Interviewer: A tryptophan on one strand of our target, a cyclophilin TM1367-like domain-containing protein, meets several side chains of the starting nanobody.

The target sequence is: MRIKLIFDEKEEVLAELFDTGCAKAIYDILPIEANLNTWGDEFYFSIPLEYPLDETATLKVKAGDIGYWPPGKAMAIFFGPTPASVDENPVPASEVNIIGRLLEDPAKLKKFKKFKKIKIVSL

The starting binder is: QLQLVESGGGLVQAGGSLRLSCTASGSIYNVGWFRQGPGKEREFVAYIFDDDGGIYYADSVKGRFTISRDNAKNTLYLQMNSLKSEDTAVYYCAAQENPYSTRAVWGKGTRVTVSS

A model of the two together, with the target as the first chain:
Amino acid sequence: MRIKLIFDEKEEVLAELFDTGCAKAIYDILPIEANLNTWGDEFYFSIPLEYPLDETATLKVKAGDIGYWPPGKAMAIFFGPTPASVDENPVPASEVNIIGRLLEDPAKLKKFKKFKKIKIVSL
Amino acid sequence: QLQLVESGGGLVQAGGSLRLSCTASGSIYNVGWFRQGPGKEREFVAYIFDDDGGIYYADSVKGRFTISRDNAKNTLYLQMNSLKSEDTAVYYCAAQENPYSTRAVWGKGTRVTVSS
């Protein structure tokens, strides 16, 4: 399921949501608008969805992954190391459901840390 | 360089309480507690994110543990109540020395042993 990430109504990034229960539940509530938060090279933001950890739950993520983090009811976008990382790979604070991926180079997002808002729309 | 020192660990019986402290050598941002039990990977316990001001807990400790901070003292706390044997671990505090740091600084840890 193709989606577009829109940062401060200025920059757009293509991504996709997978065919999982959590990812479909997120797709069904699009469009989403949220305040963008940063944790190292991770963006996260609360969404109007409560969903438990599922069969995709993992601590092992890579740059370009999109996850759902139940403690914050949040989508997470990983684009490099986080404060919990030991190398260049992202490490989430706790397990996330893997719900999608960026379709563009994750390093692009490193220059988007100045942005304050995100909008997610279906394509 | 930012330094973090944990204290307050020890031996406690199940159902008991402990309060952990983490004293920082300077201002701290995005602060939290992690733990590592015997033969386990390090896991999230509780965290305070500066960007959203949110406080988050692992499900295993929710309702029993309380994270707090005192910015004037550069100190982070973890109040642990109703302790269980599965809470036995080395507890680490982590913090960023500024909001833009990619990596956290970690303390050396404090051991908590919960006897049944």
């Amino acid at each position: 399921m193709r989606i577009k990430l829109i940062f401060d109504e200025k920059e757009e990034v293509l991504a996709e949501l997978f065919d999982t229960g959590c990812a479909k539940a997120i797709y069904d509530i699009l469009p989403i608008e949220a305040n963008l938060n940063t944790w190292g090279d991770e963006f996260y933001f609360s969404i109007p969805l409560e969903y438990p950890l599922d069969e995709t739950a993992t601590l092992k993520v890579k740059a370009g992954d999109i996850g759902y983090w139940p403690p914050g009811k949040a989508m997470a976008i990983f684009f490099g190391p986080t404060p919990a990382s030991v190398d260049e790979n992202p490490v989430p604070a706790s397990e996330v459901n893997i719900i999608g991926r960026l379709l563009e180079d994750p390093a692009k997002l490193k220059k988007f840390k100045k942005f304050k808002k995100i909008k997610i729309v279906s394509l | 360089q930012l330094q973090l020192v944990e204290s307050g660990g020890g031996l406690v019986q199940a159902g008991g309480s402990l309060r952990l402290s983490c004293t920082a050598s300077g201002s701290i941002y995005n602060v939290g507690w992690f733990r590592q039990g015997p033969g386990k990977e390090r896991e999230f316990v509780a965290y305070i994110f500066d960007d959203d001001g949110g406080i988050y807990y692992a499900d295993s400790v929710k309702g029993r543990f309380t994270i707090s901070r005192d910015n004037a003292k550069n100190t982070l706390y973890l109040q642990m109540n109703s302790l269980k044997s599965e809470d036995t671990a080395v507890y680490y505090c982590a913090a960023q020395e500024n909001p833009y740091s990619t990596r956290a600084v970690w303390g050396k840890g404090t051991r908590v042993t919960v006897s049944s």

Numbering runs sequentially along each chain, without an antibody scheme. What does the interface look like?

Designer: The structures and outcomes here are all computed, not measured. The binder's Asn30, Tyr47 and Phe49 rest against that tryptophan, target Trp39, while its Phe44, Phe49 and Tyr56 gather around target Trp69. Its third binding loop runs along the target loop from Pro81 to Glu88.

Interviewer: What happens when binder Pro99 goes to Phe?

Designer: The mutation is computed to be favorable and sets the baseline, the best design so far. Proline has no steady partner, whereas phenylalanine lies against target Thr38. Binder Thr102 gains contact with target Gly40, although binder Tyr47 loses its hydrogen bond to target Trp39. The larger side chain may help, as may freeing the backbone from proline's ring.

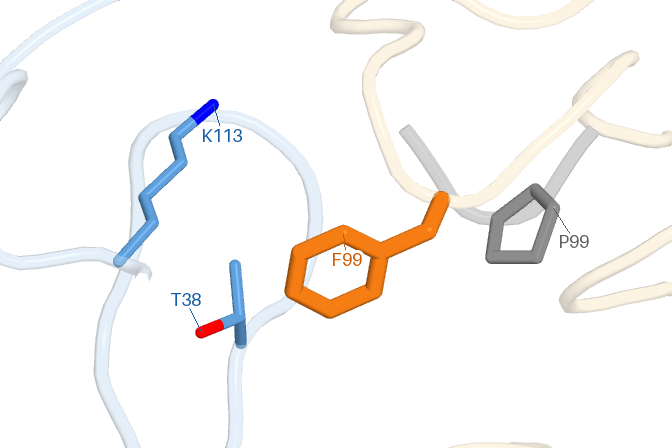
Pro99 to Phe, with the old side chain gray, the new one orange, and target Thr38 and Lys113 blue. In every panel, a dashed line is a polar contact in that particular model; the text counts only contacts that most of the models share.

Interviewer: And Asp51 to Gly, Tyr100 to Leu and Thr102 to Ser?

Designer: Predicted affinity is higher, and all three join the baseline. Tyr100 only grazes target Lys113, but leucine lies along both Lys113 and Lys114, whose hydrocarbon stems suit it, and its backbone hydrogen-bonds to Lys113. Ser102 trades packing on target Gly40 for a hydrogen bond to target Asp41. Gly51 gives up a bond to the target's Thr38 backbone, while binder Asn30 gains one there. No single mutation can take the credit.

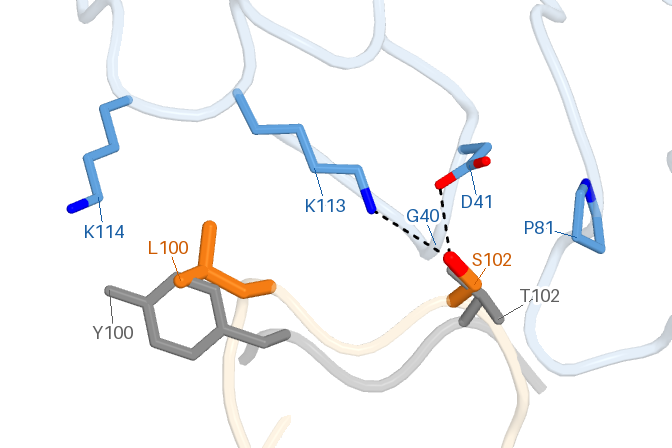
Thr102 to Ser and Tyr100 to Leu, with target Gly40, Asp41, Lys113 and Lys114.

Interviewer: What about Asn30 to Asp, Asp52 to Val and Leu100 to Tyr?

Designer: They are predicted to destabilize the complex greatly, so the baseline stands. Asp30 loosens its hold on target Thr38 and Trp39. Valine cannot make the hydrogen bond that Asp52 forms with target Tyr44, and Tyr100 keeps target Lys113 but misses Lys114.

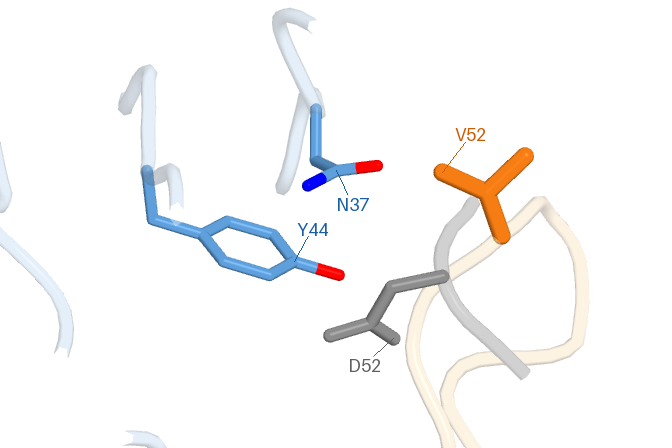
Asp52 to Val, with target Asn37 and Tyr44.

Interviewer: Phe49 to Ile, Tyr56 to Ser and Ser102 to Ile?

Designer: This variant is computed to be highly unfavorable and is dropped. It has no reliable placement, so its contacts are unknown. It removes two rings that together cover target Trp39, Tyr44, Trp69 and Pro71, plus the hydroxyl that bonds to target Asp41. Any of these could matter.

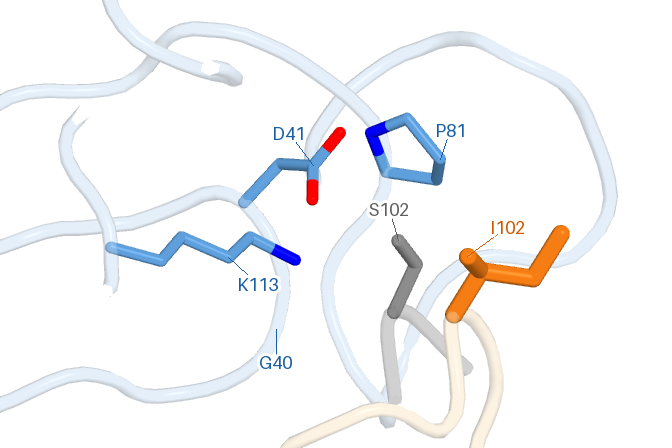
Ser102 to Ile, laid onto the baseline pose, with target Gly40, Asp41, Pro81 and Lys113.

Interviewer: How does Leu100 to Val fare alone?

Designer: Predicted affinity is lower, so leucine stays. Valine scarcely reaches target Lys113, losing the backbone hydrogen bond and the contact with target Lys114. Binder Asp52 also stops packing against target Tyr44. Valine is still hydrophobic, but probably too short here.

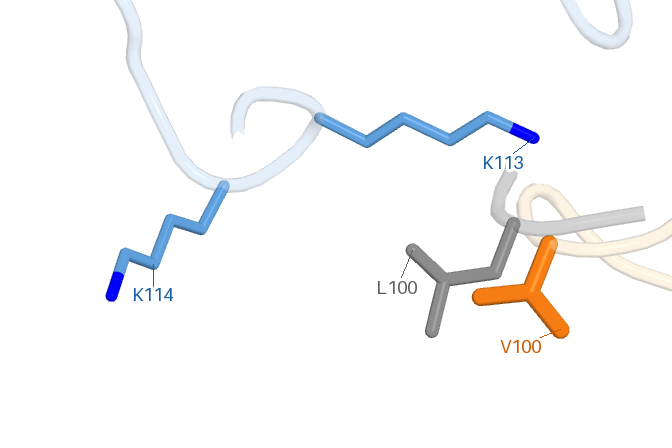
Leu100 to Val, with target Lys113 and Lys114.

Interviewer: And Asn30 to Asp by itself?

Designer: It is predicted to be strongly deleterious, and asparagine remains. Aspartate still touches target Trp39 but loses the hydrogen bond to the target's Thr38 backbone. The side chains are similar in shape, but the amide can donate a hydrogen bond and the carboxylate cannot. That, along with a charge beside an aromatic ring, is the likely cost.

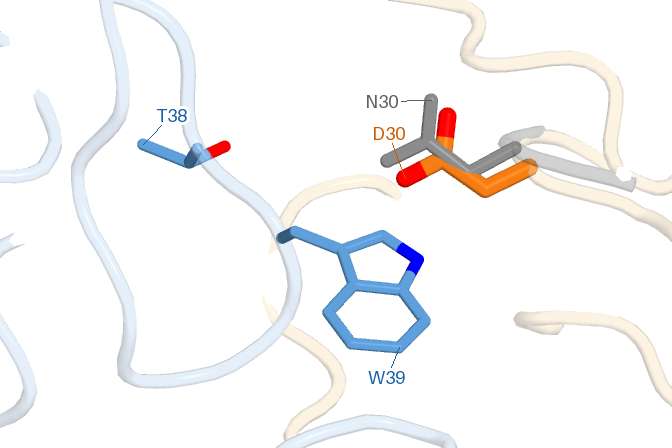
Asn30 to Asp, with target Thr38 and Trp39.

Interviewer: Suppose Asn30 to Asp comes with Tyr47 to Phe and Ser102 to Asp?

Designer: Predicted affinity is far lower, and the baseline holds. With the binding geometry uncertain, I can only reason from chemistry. Besides losing the Asn30 amide, the binder sheds a hydroxyl near target Trp39 and may bring a negative charge up against target Asp41.

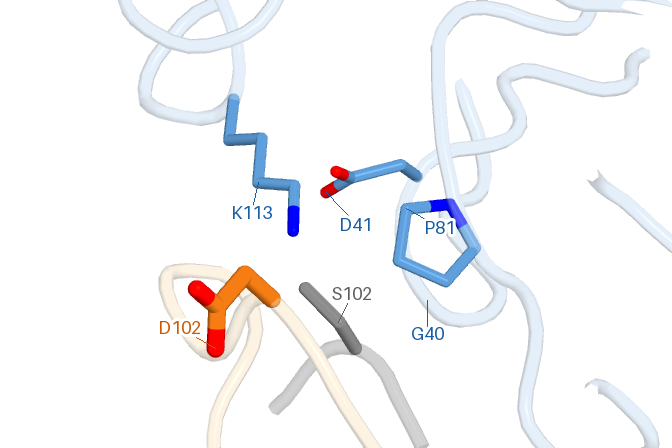
Ser102 to Asp, with target Gly40, Asp41, Pro81 and Lys113.

Interviewer: What of Asp52 to Asn, Leu100 to Lys and Ser101 to Tyr?

Designer: The combination is computed to be very unfavorable and is set aside. None of the new residues holds a steady contact, so their positions lose the links to target Tyr44, Lys113 and Lys114. Those lysines may repel binder Lys100. Contacts also shift elsewhere, with binder Asn30 leaving target Trp39.

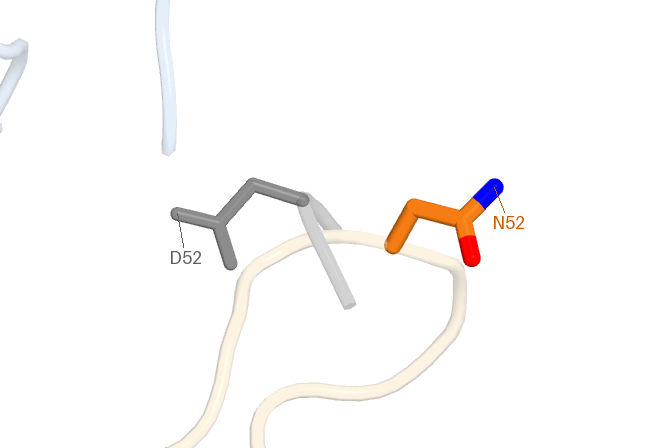
Asp52 to Asn, with the old binder laid onto the new pose and no target residue near enough to draw.

Interviewer: And Gln96 to Glu, Arg103 to Tyr and Ala104 to Gly?

Designer: Together they are predicted to stabilize the complex, and this becomes the baseline. Glu96 keeps target Pro83, adds Trp39 and hydrogen-bonds to the target's Gly40 backbone. Tyr103 forfeits arginine's salt bridge to target Glu88, but spreads over target Pro81, Ser85 and Asp87, keeping the bond to the Asp87 backbone. Gly104 loses alanine's packing and backbone bond with target Pro83, while binder Tyr47 regains its bond to target Trp39. The gains apparently outweigh the losses, though each mutation's share is unknown.

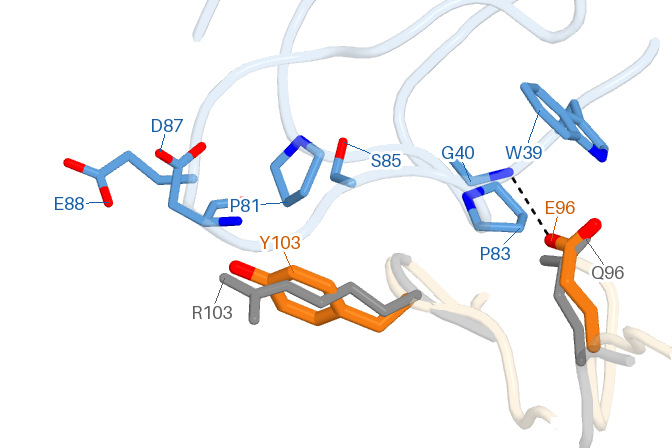
Arg103 to Tyr and Gln96 to Glu, with target Trp39, Gly40, Pro81, Pro83, Asp87 and Glu88.

Interviewer: What does Asn30 to Asp do on this baseline?

Designer: It is again predicted to be deleterious, though less severely, and is not kept. The bond to target Thr38 disappears and contact with target Trp39 fades. New packing by binder Phe34 on target Ala93, and binder Trp106 on target Ala84, does not appear to compensate.

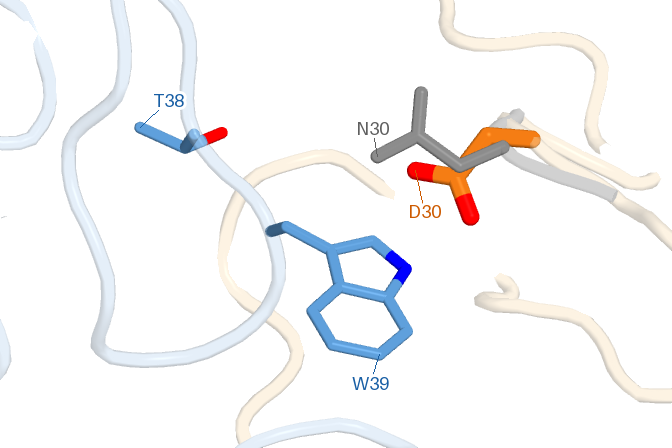
Asn30 to Asp, beside target Thr38 and Trp39.

Interviewer: How about Ile28 to Thr, Asn30 to Asp and Tyr103 to Gly?

Designer: That is computed to be unfavorable, leaving the baseline unchanged. Position 28 has no steady contact either way, and Asp30 again lacks the bond to target Thr38. Gly103 makes a backbone bond with target Pro81 but has no ring to cover that loop. Binder Asp52 also loses its baseline partner, now target Asn37.

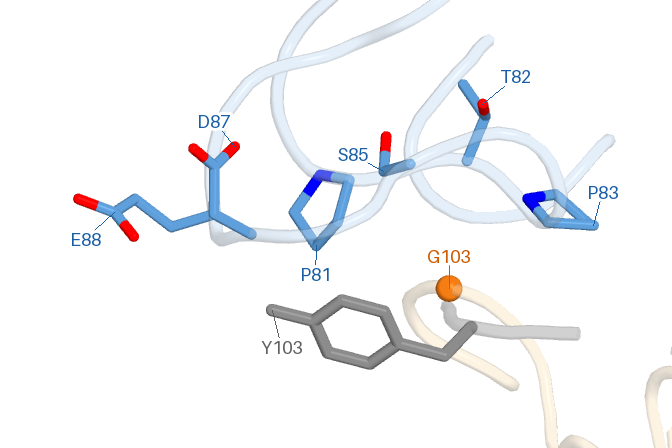
Tyr103 to Gly, with target Pro81, Pro83, Ser85 and Asp87.

Interviewer: Phe99 to His, Ser101 to Gly and Gly104 to Ala?

Designer: Predicted affinity is much lower, so none is carried forward. In this baseline Phe99 leans on target Lys113 and Lys114 and bonds through its backbone to target Thr38. The smaller, more polar histidine only brushes them. Gly101 preserves a backbone bond to target Lys113, and Ala104 touches target Pro83. Elsewhere, binder Phe44 loses target Trp69 and Ser94, and binder Tyr47 loses its bond to target Trp39.

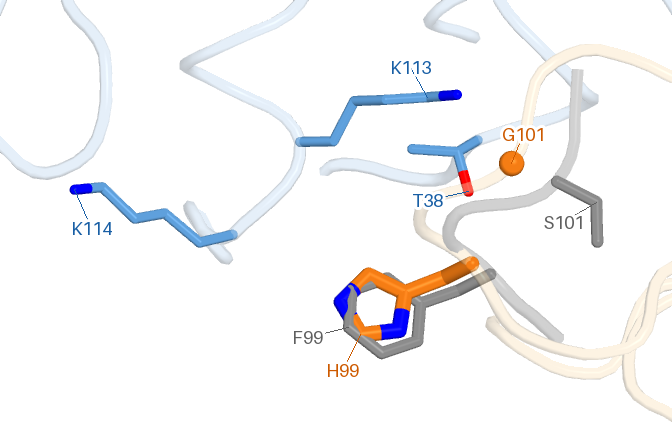
Phe99 to His and Ser101 to Gly, with target Thr38, Lys113 and Lys114.

Interviewer: What comes of Tyr29 to Asn, Ser102 to Gln and Tyr103 to Leu?

Designer: They are predicted to be highly deleterious and are discarded. No dependable pose emerges to explain why. Tyr29 only skims target Thr38, but glutamine may be too long to replace serine at target Asp41, and leucine lacks the ring and hydroxyl of Tyr103.

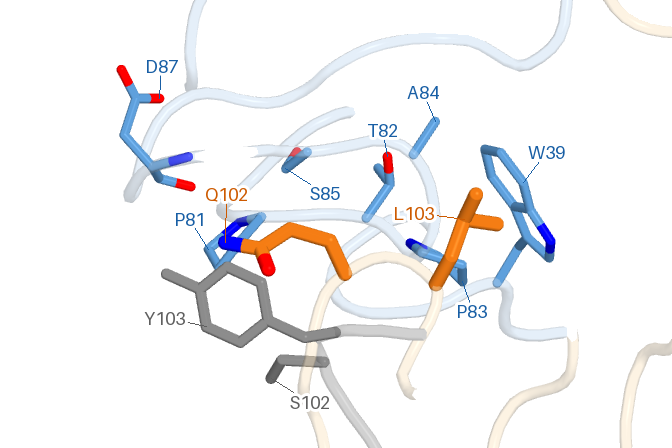
Tyr103 to Leu and Ser102 to Gln, laid onto the baseline pose, with target Trp39, Pro81, Ser85 and Asp87.

Interviewer: And Glu96 to Arg, Asn98 to Ser and Tyr103 to Arg?

Designer: This set is predicted to destabilize the complex severely, and the baseline stays. Its placement is uncertain. Asn98 has no steady contact to lose, and earlier designs accommodate Arg103. That casts suspicion on the bulky charge reversal at position 96, near target Trp39 and Gly40, without proving it responsible.

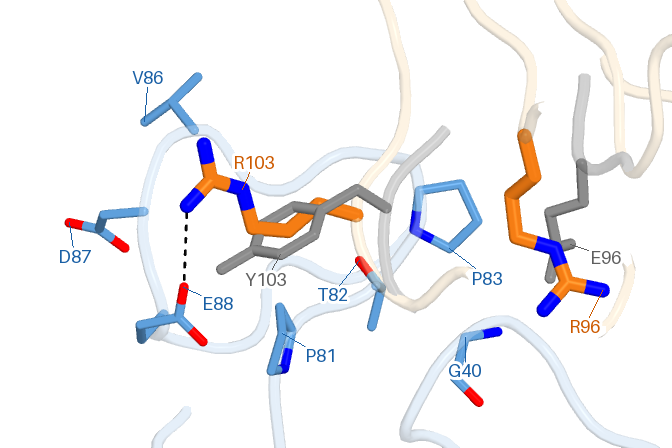
Tyr103 to Arg and Glu96 to Arg, with target Gly40, Pro83, Asp87 and Glu88.

Interviewer: What about Tyr47 to Met, Tyr103 to Thr and Gly104 to Met?

Designer: The variant is computed to be strongly unfavorable and is not adopted. It also lacks a trustworthy pose. Two tyrosines that both pack and hydrogen-bond are gone, and methionine at 104 might crowd target Thr82 and Pro83.

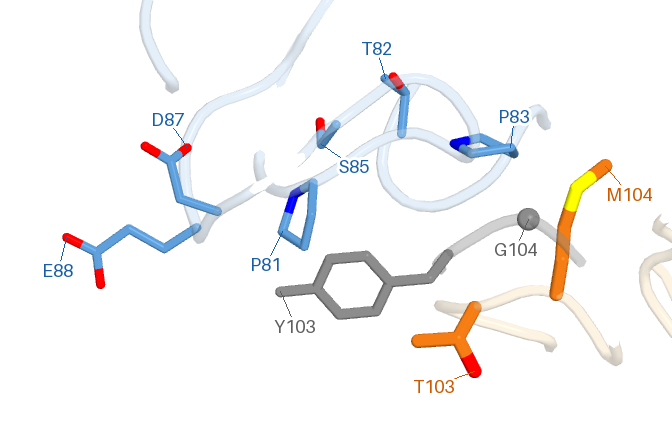
Tyr103 to Thr and Gly104 to Met, with target Pro81, Thr82, Pro83 and Asp87.

Interviewer: And Asp52 to Gly, Phe99 to Arg and Gly104 to Ala?

Designer: Predicted affinity is far lower, so the baseline remains. Arg99 bonds to the backbone of target Leu36, Lys113 and Phe115, but gives up phenylalanine's packing on target Lys113 and Lys114. Gly52 loses target Asn37. Ala104 touches target Pro83, and once more binder Phe44 and Tyr47 lose contacts. The added methyl may shift the binder, though no variant isolates it.

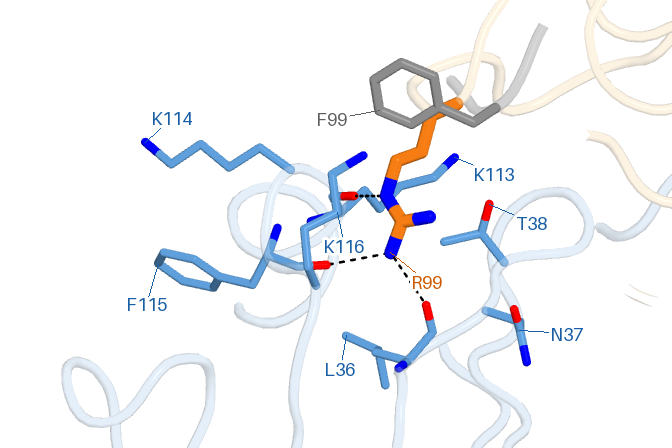
Phe99 to Arg, with target Leu36, Thr38, Lys113, Phe115 and Lys116.

Interviewer: Which design comes out best overall?

Designer: The one combining Asp51 to Gly, Gln96 to Glu, Pro99 to Phe, Tyr100 to Leu, Thr102 to Ser, Arg103 to Tyr and Ala104 to Gly. Its predicted affinity is far higher than the starting binder's, and its interface is confidently modelled.

Its sequence is: QLQLVESGGGLVQAGGSLRLSCTASGSIYNVGWFRQGPGKEREFVAYIFDGDGGIYYADSVKGRFTISRDNAKNTLYLQMNSLKSEDTAVYYCAAEENFLSSYGVWGKGTRVTVSS

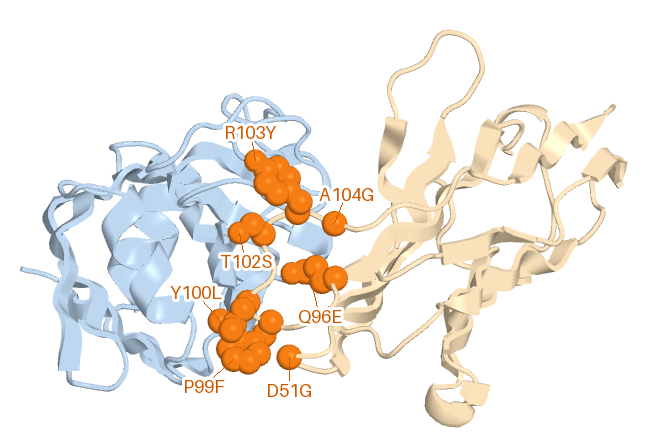
The whole final complex, with the target pale blue, the binder pale orange and the changed side chains as orange spheres.

Interviewer: So what does this target want from a binder?

Designer: The predictions favor an aromatic face, binder Phe44, Tyr47, Phe49 and Tyr56, over target Trp39 and Trp69, bordered by hydrogen bonds. Single mutations give the clearest support to an amide at binder position 30 for the target's Thr38 backbone, and to hydrophobic Phe99 and Leu100 beside the target's lysines. Evidence from combined mutations supports Glu96 at target Gly40, a small hydroxyl at 102 for target Asp41, and Tyr103 followed by glycine along the target's Pro81 to Asp87 stretch.

The predictions disfavor aspartate at 30 and valine at 100. More tentatively, they argue against positive charges at 96, 99 and 100, bulk or negative charge at 102, and removing Asp52 or the aromatic rings.